# An antibody Fv against a helix-turn-helix protein

The surface this antibody Fv covers is rich in charge, with basic side chains along one helix and an acidic stretch near the C-terminus. It belongs to a DNA-binding helix-turn-helix protein from the Terrabacteria group.

Target: MNKYEVNIYDQIARNIKKYRHEAGITQAVLAERVGVSHEFIRRIESKKGAKTFSVDTIWKISLALNIEVGKLFEIDIDEVVNS

Starting Fv: VH: QVQLVQSGAEVKKPGSSVKVSCKASGGSIEFAGLSWVRQAPGQGLEWMGWISPLYDRDNYAQKFQGRVIITADESSNTAYMELNSLKSEDTAVYYCAKRKPRPARSKSKTSNRALAIWGQGTMVTVSS VL: DIVLTQTPLSLPVSLGDQASISCRSSQSLLHSNGNTYLHWYLQKPGQSPKLLIYKVSNRFSGVPDRFSGSGSGTDFTLKISRVEAEDLGVYFCSQALRPGRYTFGAGTKLELK

Predicted complex (target, then binder):
Amino acid sequence: MNKYEVNIYDQIARNIKKYRHEAGITQAVLAERVGVSHEFIRRIESKKGAKTFSVDTIWKISLALNIEVGKLFEIDIDEVVNS
Amino acid sequence: QVQLVQSGAEVKKPGSSVKVSCKASGGSIEFAGLSWVRQAPGQGLEWMGWISPLYDRDNYAQKFQGRVIITADESSNTAYMELNSLKSEDTAVYYCAKRKPRPARSKSKTSNRALAIWGQGTMVTVSS
Amino acid sequence: DIVLTQTPLSLPVSLGDQASISCRSSQSLLHSNGNTYLHWYLQKPGQSPKLLIYKVSNRFSGVPDRFSGSGSGTDFTLKISRVEAEDLGVYFCSQALRPGRYTFGAGTKLELK
């Protein structure tokens, strides 16, 4: 695994999608809890395009998902580790 | 509880292709890698390849490189394994299998990577 | 690729016997993160394989405590303290040291004498 090749915003976005599904809520419900547009959540969960978001937004998402904020930064070593 | 249900048995001629489906219920296929494993009659288990949809990664056993294509369709929650240029020695039961994703509230950063969830298997018979 | 060698390939037993199955790896299965990625599966006749033990010694949910795993590095053992009829079948060891590059041992058939 080469963790230094991972784009951190792509990784945060992957974790947002994963943990939103675990929580059983829609993009619209997550957006409402965070105080952002549904389109904002849709864009960051999309596999396309460059994305960035503020530390404040990351924190609010972690609260809306009821998870520790550090979970949004984790790399899944079972999915990314190679040669 | 995640379950994997595979498509039905197939009889194929040498030189043709087969595409086996593996539909998940009770959870998304996106968030944990999925493997395809085959077993020829009376033989052991042979790992063919793997896909990680969330990370857009796949990998294949060297024996199958160039003949096997593993894909996932998140909208239908279904994975596929396509094996091309079939030969009689490809007669086998084909399984899909996956690990369980780590839950958000787990304090452990370690994993087991074990294939905890298996489909029922799909018999593919290649005969002239 | 990492080769797993299981011995014996066939293990005839009587019900109530102890059974011991060996798995030897061509290279260490100890990862730098401290985990050893050696797993055991049981395939009963006519069924899909089922996870039995993960990471050497951890019993999967619902697996009776008569099953135990041990070993380190390259040498691993699965033990059954008292074989029951539902334990008959083929046992496979498997390694998952690198995601997406897994291998299986050839299997050990546990069968009645």

Binder residues carry H: for the heavy chain or L: for the light chain, and target residues have no prefix. Numbering runs sequentially along each chain, not by an antibody scheme. All structures and binding outcomes here are computed, and none has been measured.

At the start, CDR-H1 lies against K17, K18 and H21, CDR-H2 spans R14 and E79, and CDR-H3 and CDR-L3 meet at D78. Each mutant is compared with its parent, the best design up to that point.

## The helical face and the acidic stretch

With H:F31Y, predicted binding deteriorates sharply versus the parent. The CDR-H1 phenylalanine packs against K17, K18 and H21, whereas the tyrosine mutant cannot be placed reliably on the target. Tyrosine adds only a hydroxyl, so the site may lack room or a partner for that group.

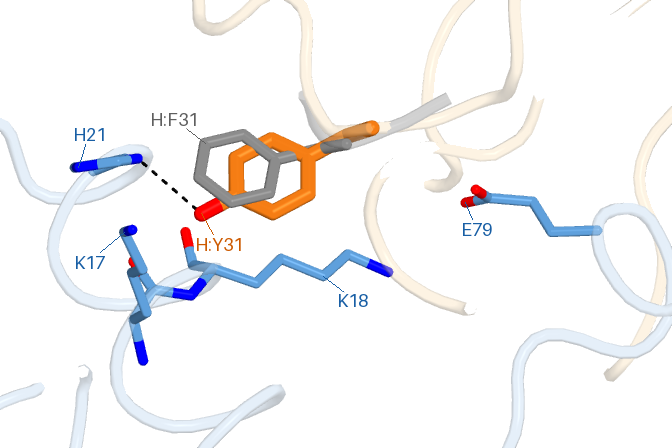
H:F31Y beside K17, K18 and H21, with the old side chain gray, the new one orange and target residues blue. These views use one predicted model apiece and draw its polar contacts as dashes; the discussion ignores those that don't recur across predictions.

The H:Y55M mutant is predicted to bind worse than the parent. This CDR-H2 tyrosine lies against Q11, R14, D76, E79 and V80, and hydrogen-bonds to Q11 and the D76 backbone. Methionine keeps only the packing on R14 and E79, and the neighboring H:L54 and H:D56 lose their bonds to R14 and K47. A flexible thioether seems a poor substitute for a broad ring with a polar tip.

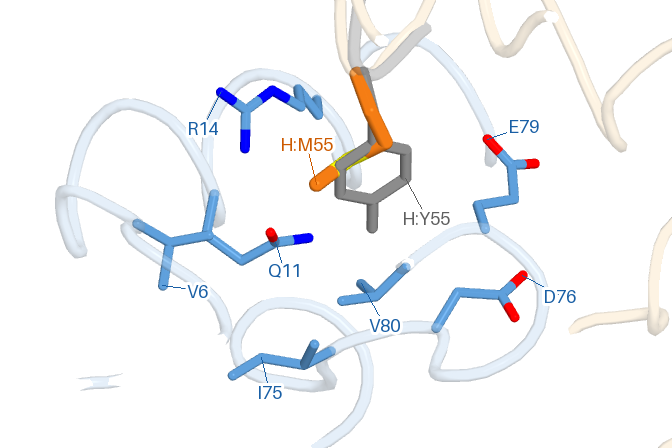
H:Y55M among Q11, R14, D76, E79 and V80.

Think of H:S111K as a predicted downgrade to binding. The CDR-H3 serine hydrogen-bonds to D78, but lysine only grazes that aspartate. Opposite charges do not guarantee a salt bridge, and the longer side chain probably cannot bring its amine to the right spot.

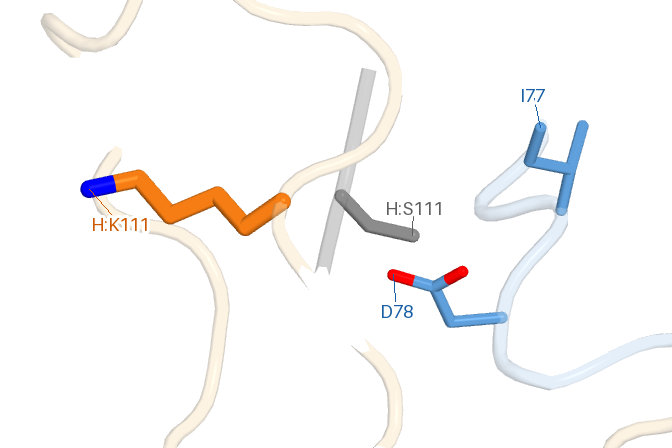
H:S111K near I77 and D78.

Combining H:Y55D, H:K109H and H:R113M makes modelled binding drop steeply. No dependable pose emerges. The mutant trades the tyrosine ring for a carboxylate near D76 and E79, and removes the CDR-H3 arginine that pairs with D78; H:K109 only brushes I77. Repulsion and the lost salt bridge are plausible causes, but they cannot be separated.

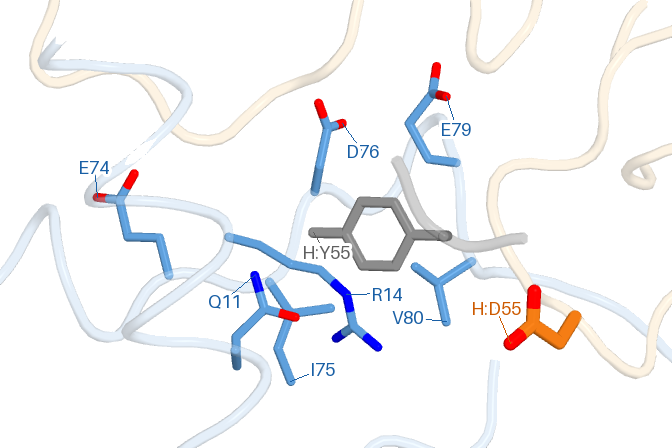
H:Y55D laid onto the parent's pose, near Q11, R14, D76 and E79.

L:P99R brings a loss in predicted affinity. The CDR-L3 proline rests on D78. Arginine keeps that contact, packs on I77 and hydrogen-bonds to the backbones of I77 and V80, while H:R99 stops packing on D78. The new bonds may not repay the loss of proline's rigidity.

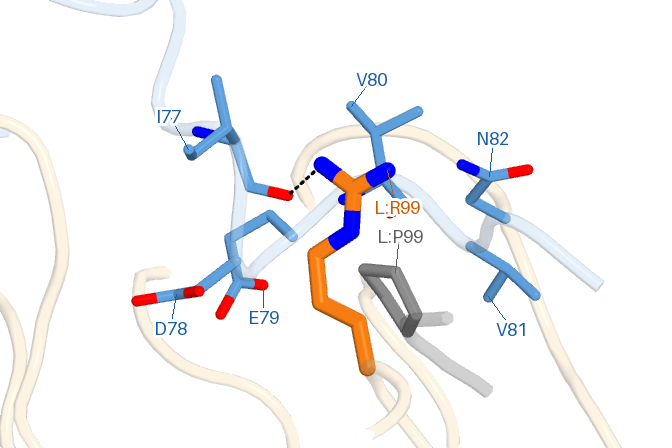
L:P99R with I77, D78 and V80.

With H:R105N, H:S111H and L:P99L together, computed binding falls below the parent's. Asparagine loses the CDR-H3 arginine's hydrogen bond to the N66 backbone, histidine replaces serine's hydrogen bond to D78 with packing, and leucine touches both D78 and V81. Exchanging polar bonds for bulk may be unhelpful here, though no single change can be blamed.

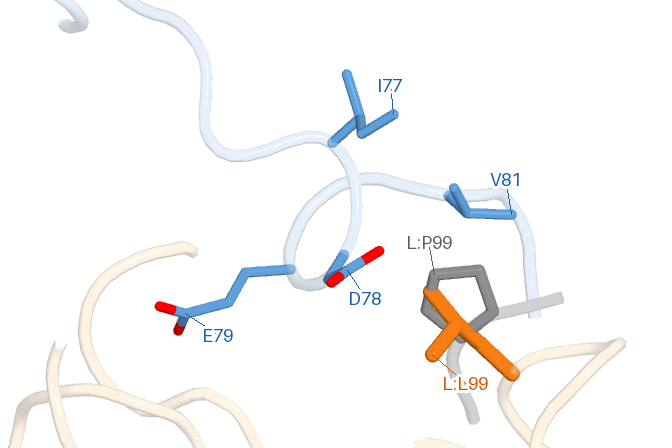
L:P99L near D78 and V81.

## CDR-H1 and its neighbors

The H:E30R mutant is judged far worse than the parent in predicted binding. The glutamate packs on K17 and forms a salt bridge with it, while the arginine mutant has no trustworthy pose. Reversing the charge near R14, K17 and K47 likely turns attraction into repulsion.

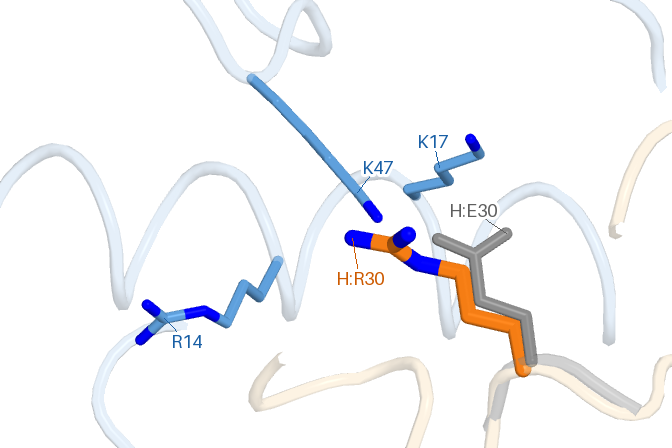
H:E30R near R14, K17 and K47.

Think of H:F31I, H:G33L and H:R113N together as a large predicted downgrade. Isoleucine still reaches K18 and H21 but leaves K17, and asparagine gives up the salt bridge to D78. Leucine keeps glycine's backbone hydrogen bond to E79 and packs on that residue, while H:W50 loses its own packing there, perhaps through crowding. Each change could contribute, and the starting design remains the parent.

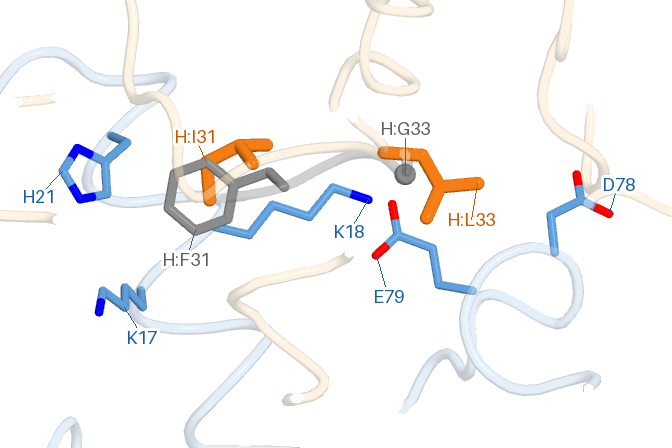
H:F31I and H:G33L with K17, K18, H21, D78 and E79.

## Around R14 and the C-terminal loop

On making H:L54I, modelled binding rises. Both side chains pack on R14, and the backbone hydrogen bond to R14 persists. Elsewhere, framework residue H:E74 loses its salt bridge to K47. These contacts do not explain the gain. The mutant becomes the parent.

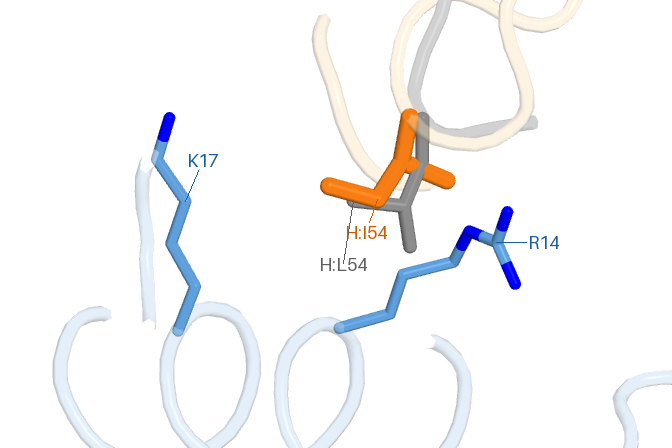
H:L54I beside R14 and K17.

L:G100P yields a gain in predicted affinity and is carried forward. Neither residue makes steady contact with the target in this comparison, so the effect is probably indirect, with proline restricting CDR-L3 where glycine leaves it flexible. H:Y55 adds a hydrogen bond to D76, H:R57 packs on V80 and H:E74 regains K47, although H:R99 loses its salt bridges to D76 and E79.

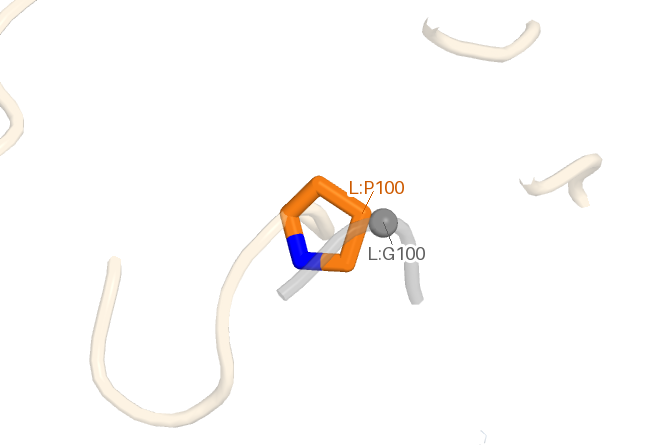
L:G100P, with no target residue close enough to draw.

With H:A32G, H:I54S and H:P103S together, predicted binding improves over the parent. H:G32 makes a backbone hydrogen bond to E79, which alanine only skims. H:S54 gives up packing on R14 but keeps the backbone bond and also hydrogen-bonds to E79. In CDR-H3, H:S103 hydrogen-bonds to E22, which proline hardly touches.

Small hydrogen-bond donors appear to suit these carboxylates, even though the bonds from H:D56 to K47 and from H:A104 to K71 are lost. The credit belongs to the set, and all three changes pass into the parent.

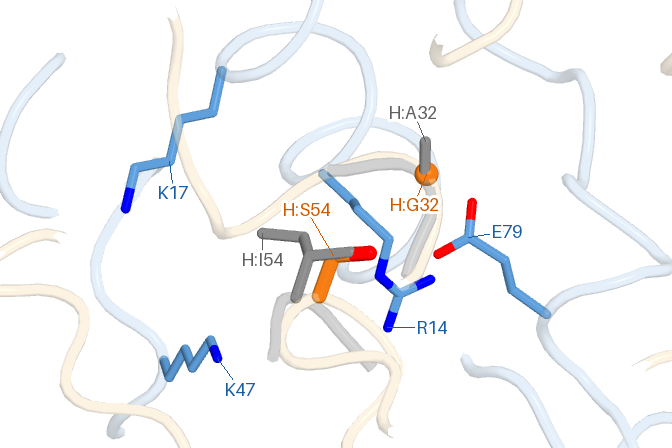
H:I54S and H:A32G near R14, K17, K47 and E79.

## The light-chain loops

The L:H31S mutant is judged about equivalent to the parent in predicted binding. Neither histidine nor serine at this CDR-L1 position engages the target steadily, so shrinking the side chain has little to disturb. The parent is unchanged.

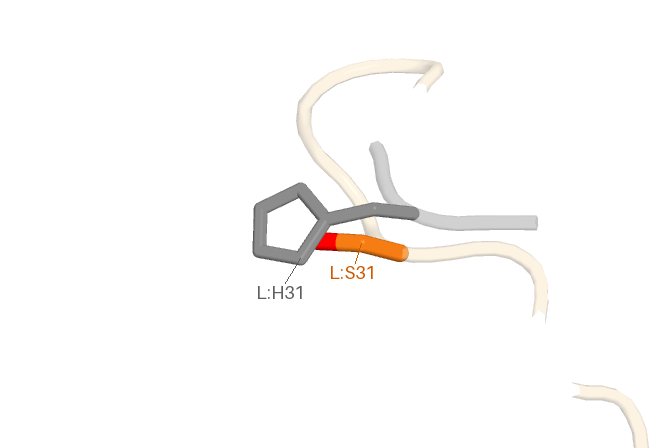
L:H31S, with no target residue within drawing range.

Think of L:L97F as a neutral change for predicted binding. This CDR-L3 position has no lasting target contact as leucine or phenylalanine, so the ring apparently finds nothing to pack against. It is not kept.

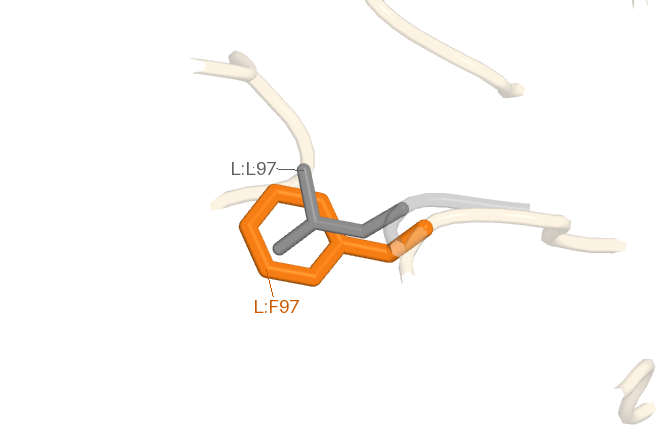
L:L97F, shown without target residues because none is near enough.

## Along CDR-H2

On making H:D56N, modelled binding holds roughly steady. The aspartate pairs with K47 in the starting design but has no steady partner in the present parent, and asparagine finds none either. The charge seems dispensable, and the parent stays as it is.

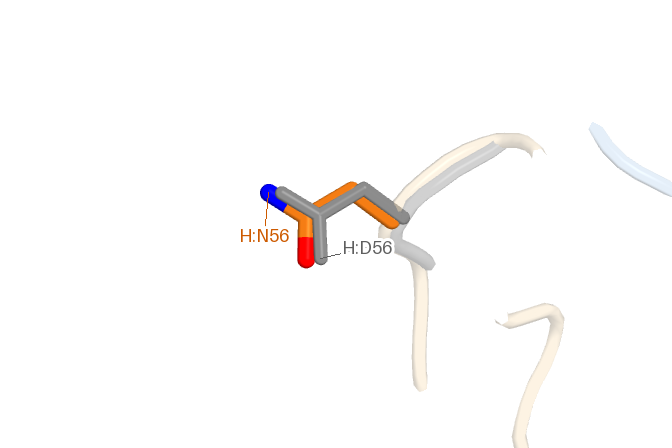
H:D56N, with no target residue close enough to show.

H:D58L leaves predicted affinity near parity and is not adopted. Aspartate only brushes S83, and leucine has no steady contact. The salt bridge from H:D56 to K47 returns without a clear benefit, again suggesting that it matters little.

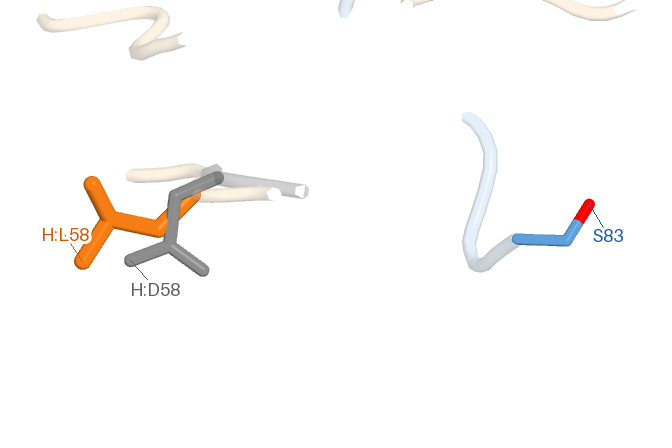
H:D58L near S83.

With H:S28R, H:Y55Q and H:R57K together, predicted binding deteriorates versus the parent. H:R28 packs on H21 and H:K57 on V80 and V81, firming up glancing contacts. Glutamine keeps the hydrogen bond to Q11 but loses every tyrosine contact with D76. Meanwhile H:F31 leaves H21 and H:E30 stops packing on K17. Losing the tyrosine is a plausible cause, given H:Y55M, but it is not isolated here, and the changes are dropped.

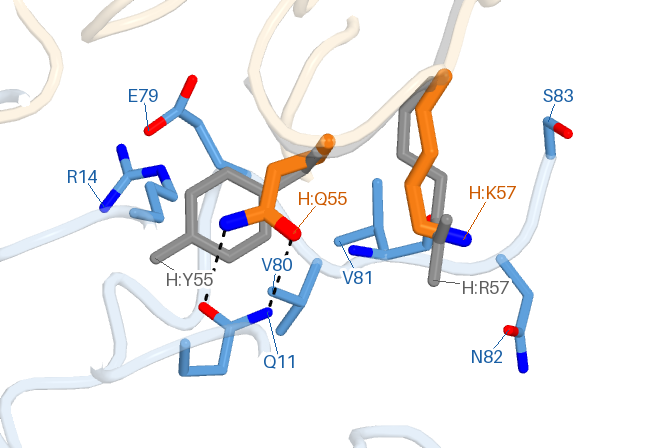
H:Y55Q and H:R57K with Q11, R14, E79, V80 and V81.

## What the target asks of a binder

The best design differs from the start by H:A32G, H:L54S, H:P103S and L:G100P. Its predicted binding is far better, and its interface is modelled with confidence.

Final Fv: VH: QVQLVQSGAEVKKPGSSVKVSCKASGGSIEFGGLSWVRQAPGQGLEWMGWISPSYDRDNYAQKFQGRVIITADESSNTAYMELNSLKSEDTAVYYCAKRKPRSARSKSKTSNRALAIWGQGTMVTVSS VL: DIVLTQTPLSLPVSLGDQASISCRSSQSLLHSNGNTYLHWYLQKPGQSPKLLIYKVSNRFSGVPDRFSGSGSGTDFTLKISRVEAEDLGVYFCSQALRPPRYTFGAGTKLELK

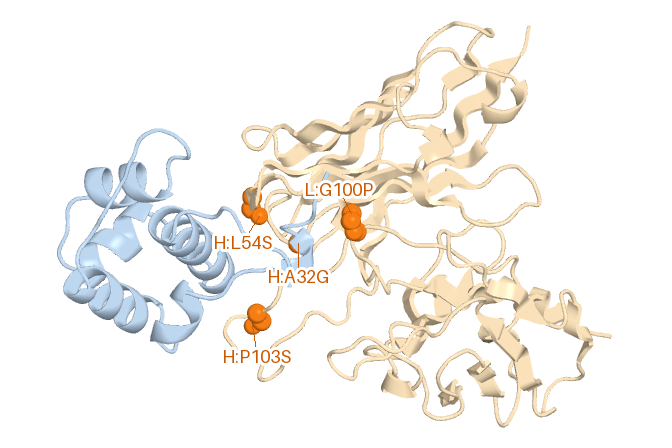
The final complex, with the target pale blue, the binder pale orange and side chains that differ from the start as orange spheres.

On the basic helix, the predictions favor an acid at H:30 to pair with K17 and phenylalanine at H:31 against K17, K18 and H21. They favor tyrosine at H:55, whose ring and hydroxyl link Q11 and R14 to the acidic stretch.

Around E79, the favored arrangement is small and polar, with backbone bonds from H:G32 and H:G33 and hydrogen bonds from H:S52 and H:S54. H:S103 serves E22 similarly. The best design also keeps H:R113 paired with D78, and serine is preferred at H:111. The evidence for H:32, H:33, H:103, H:113 and serine at H:54 comes only from combined changes, and H:52 is untested.

In CDR-L3, the predictions favor prolines at L:99 and L:100, which rest on D78 and V81 in the final model. They count against a positive charge at H:30, a hydroxyl on the H:31 ring, loss of the H:55 tyrosine, and long basic side chains at H:111 or L:99, however inviting the nearby acids look. The changes tried at L:31, L:97, H:56 and H:58 make little predicted difference.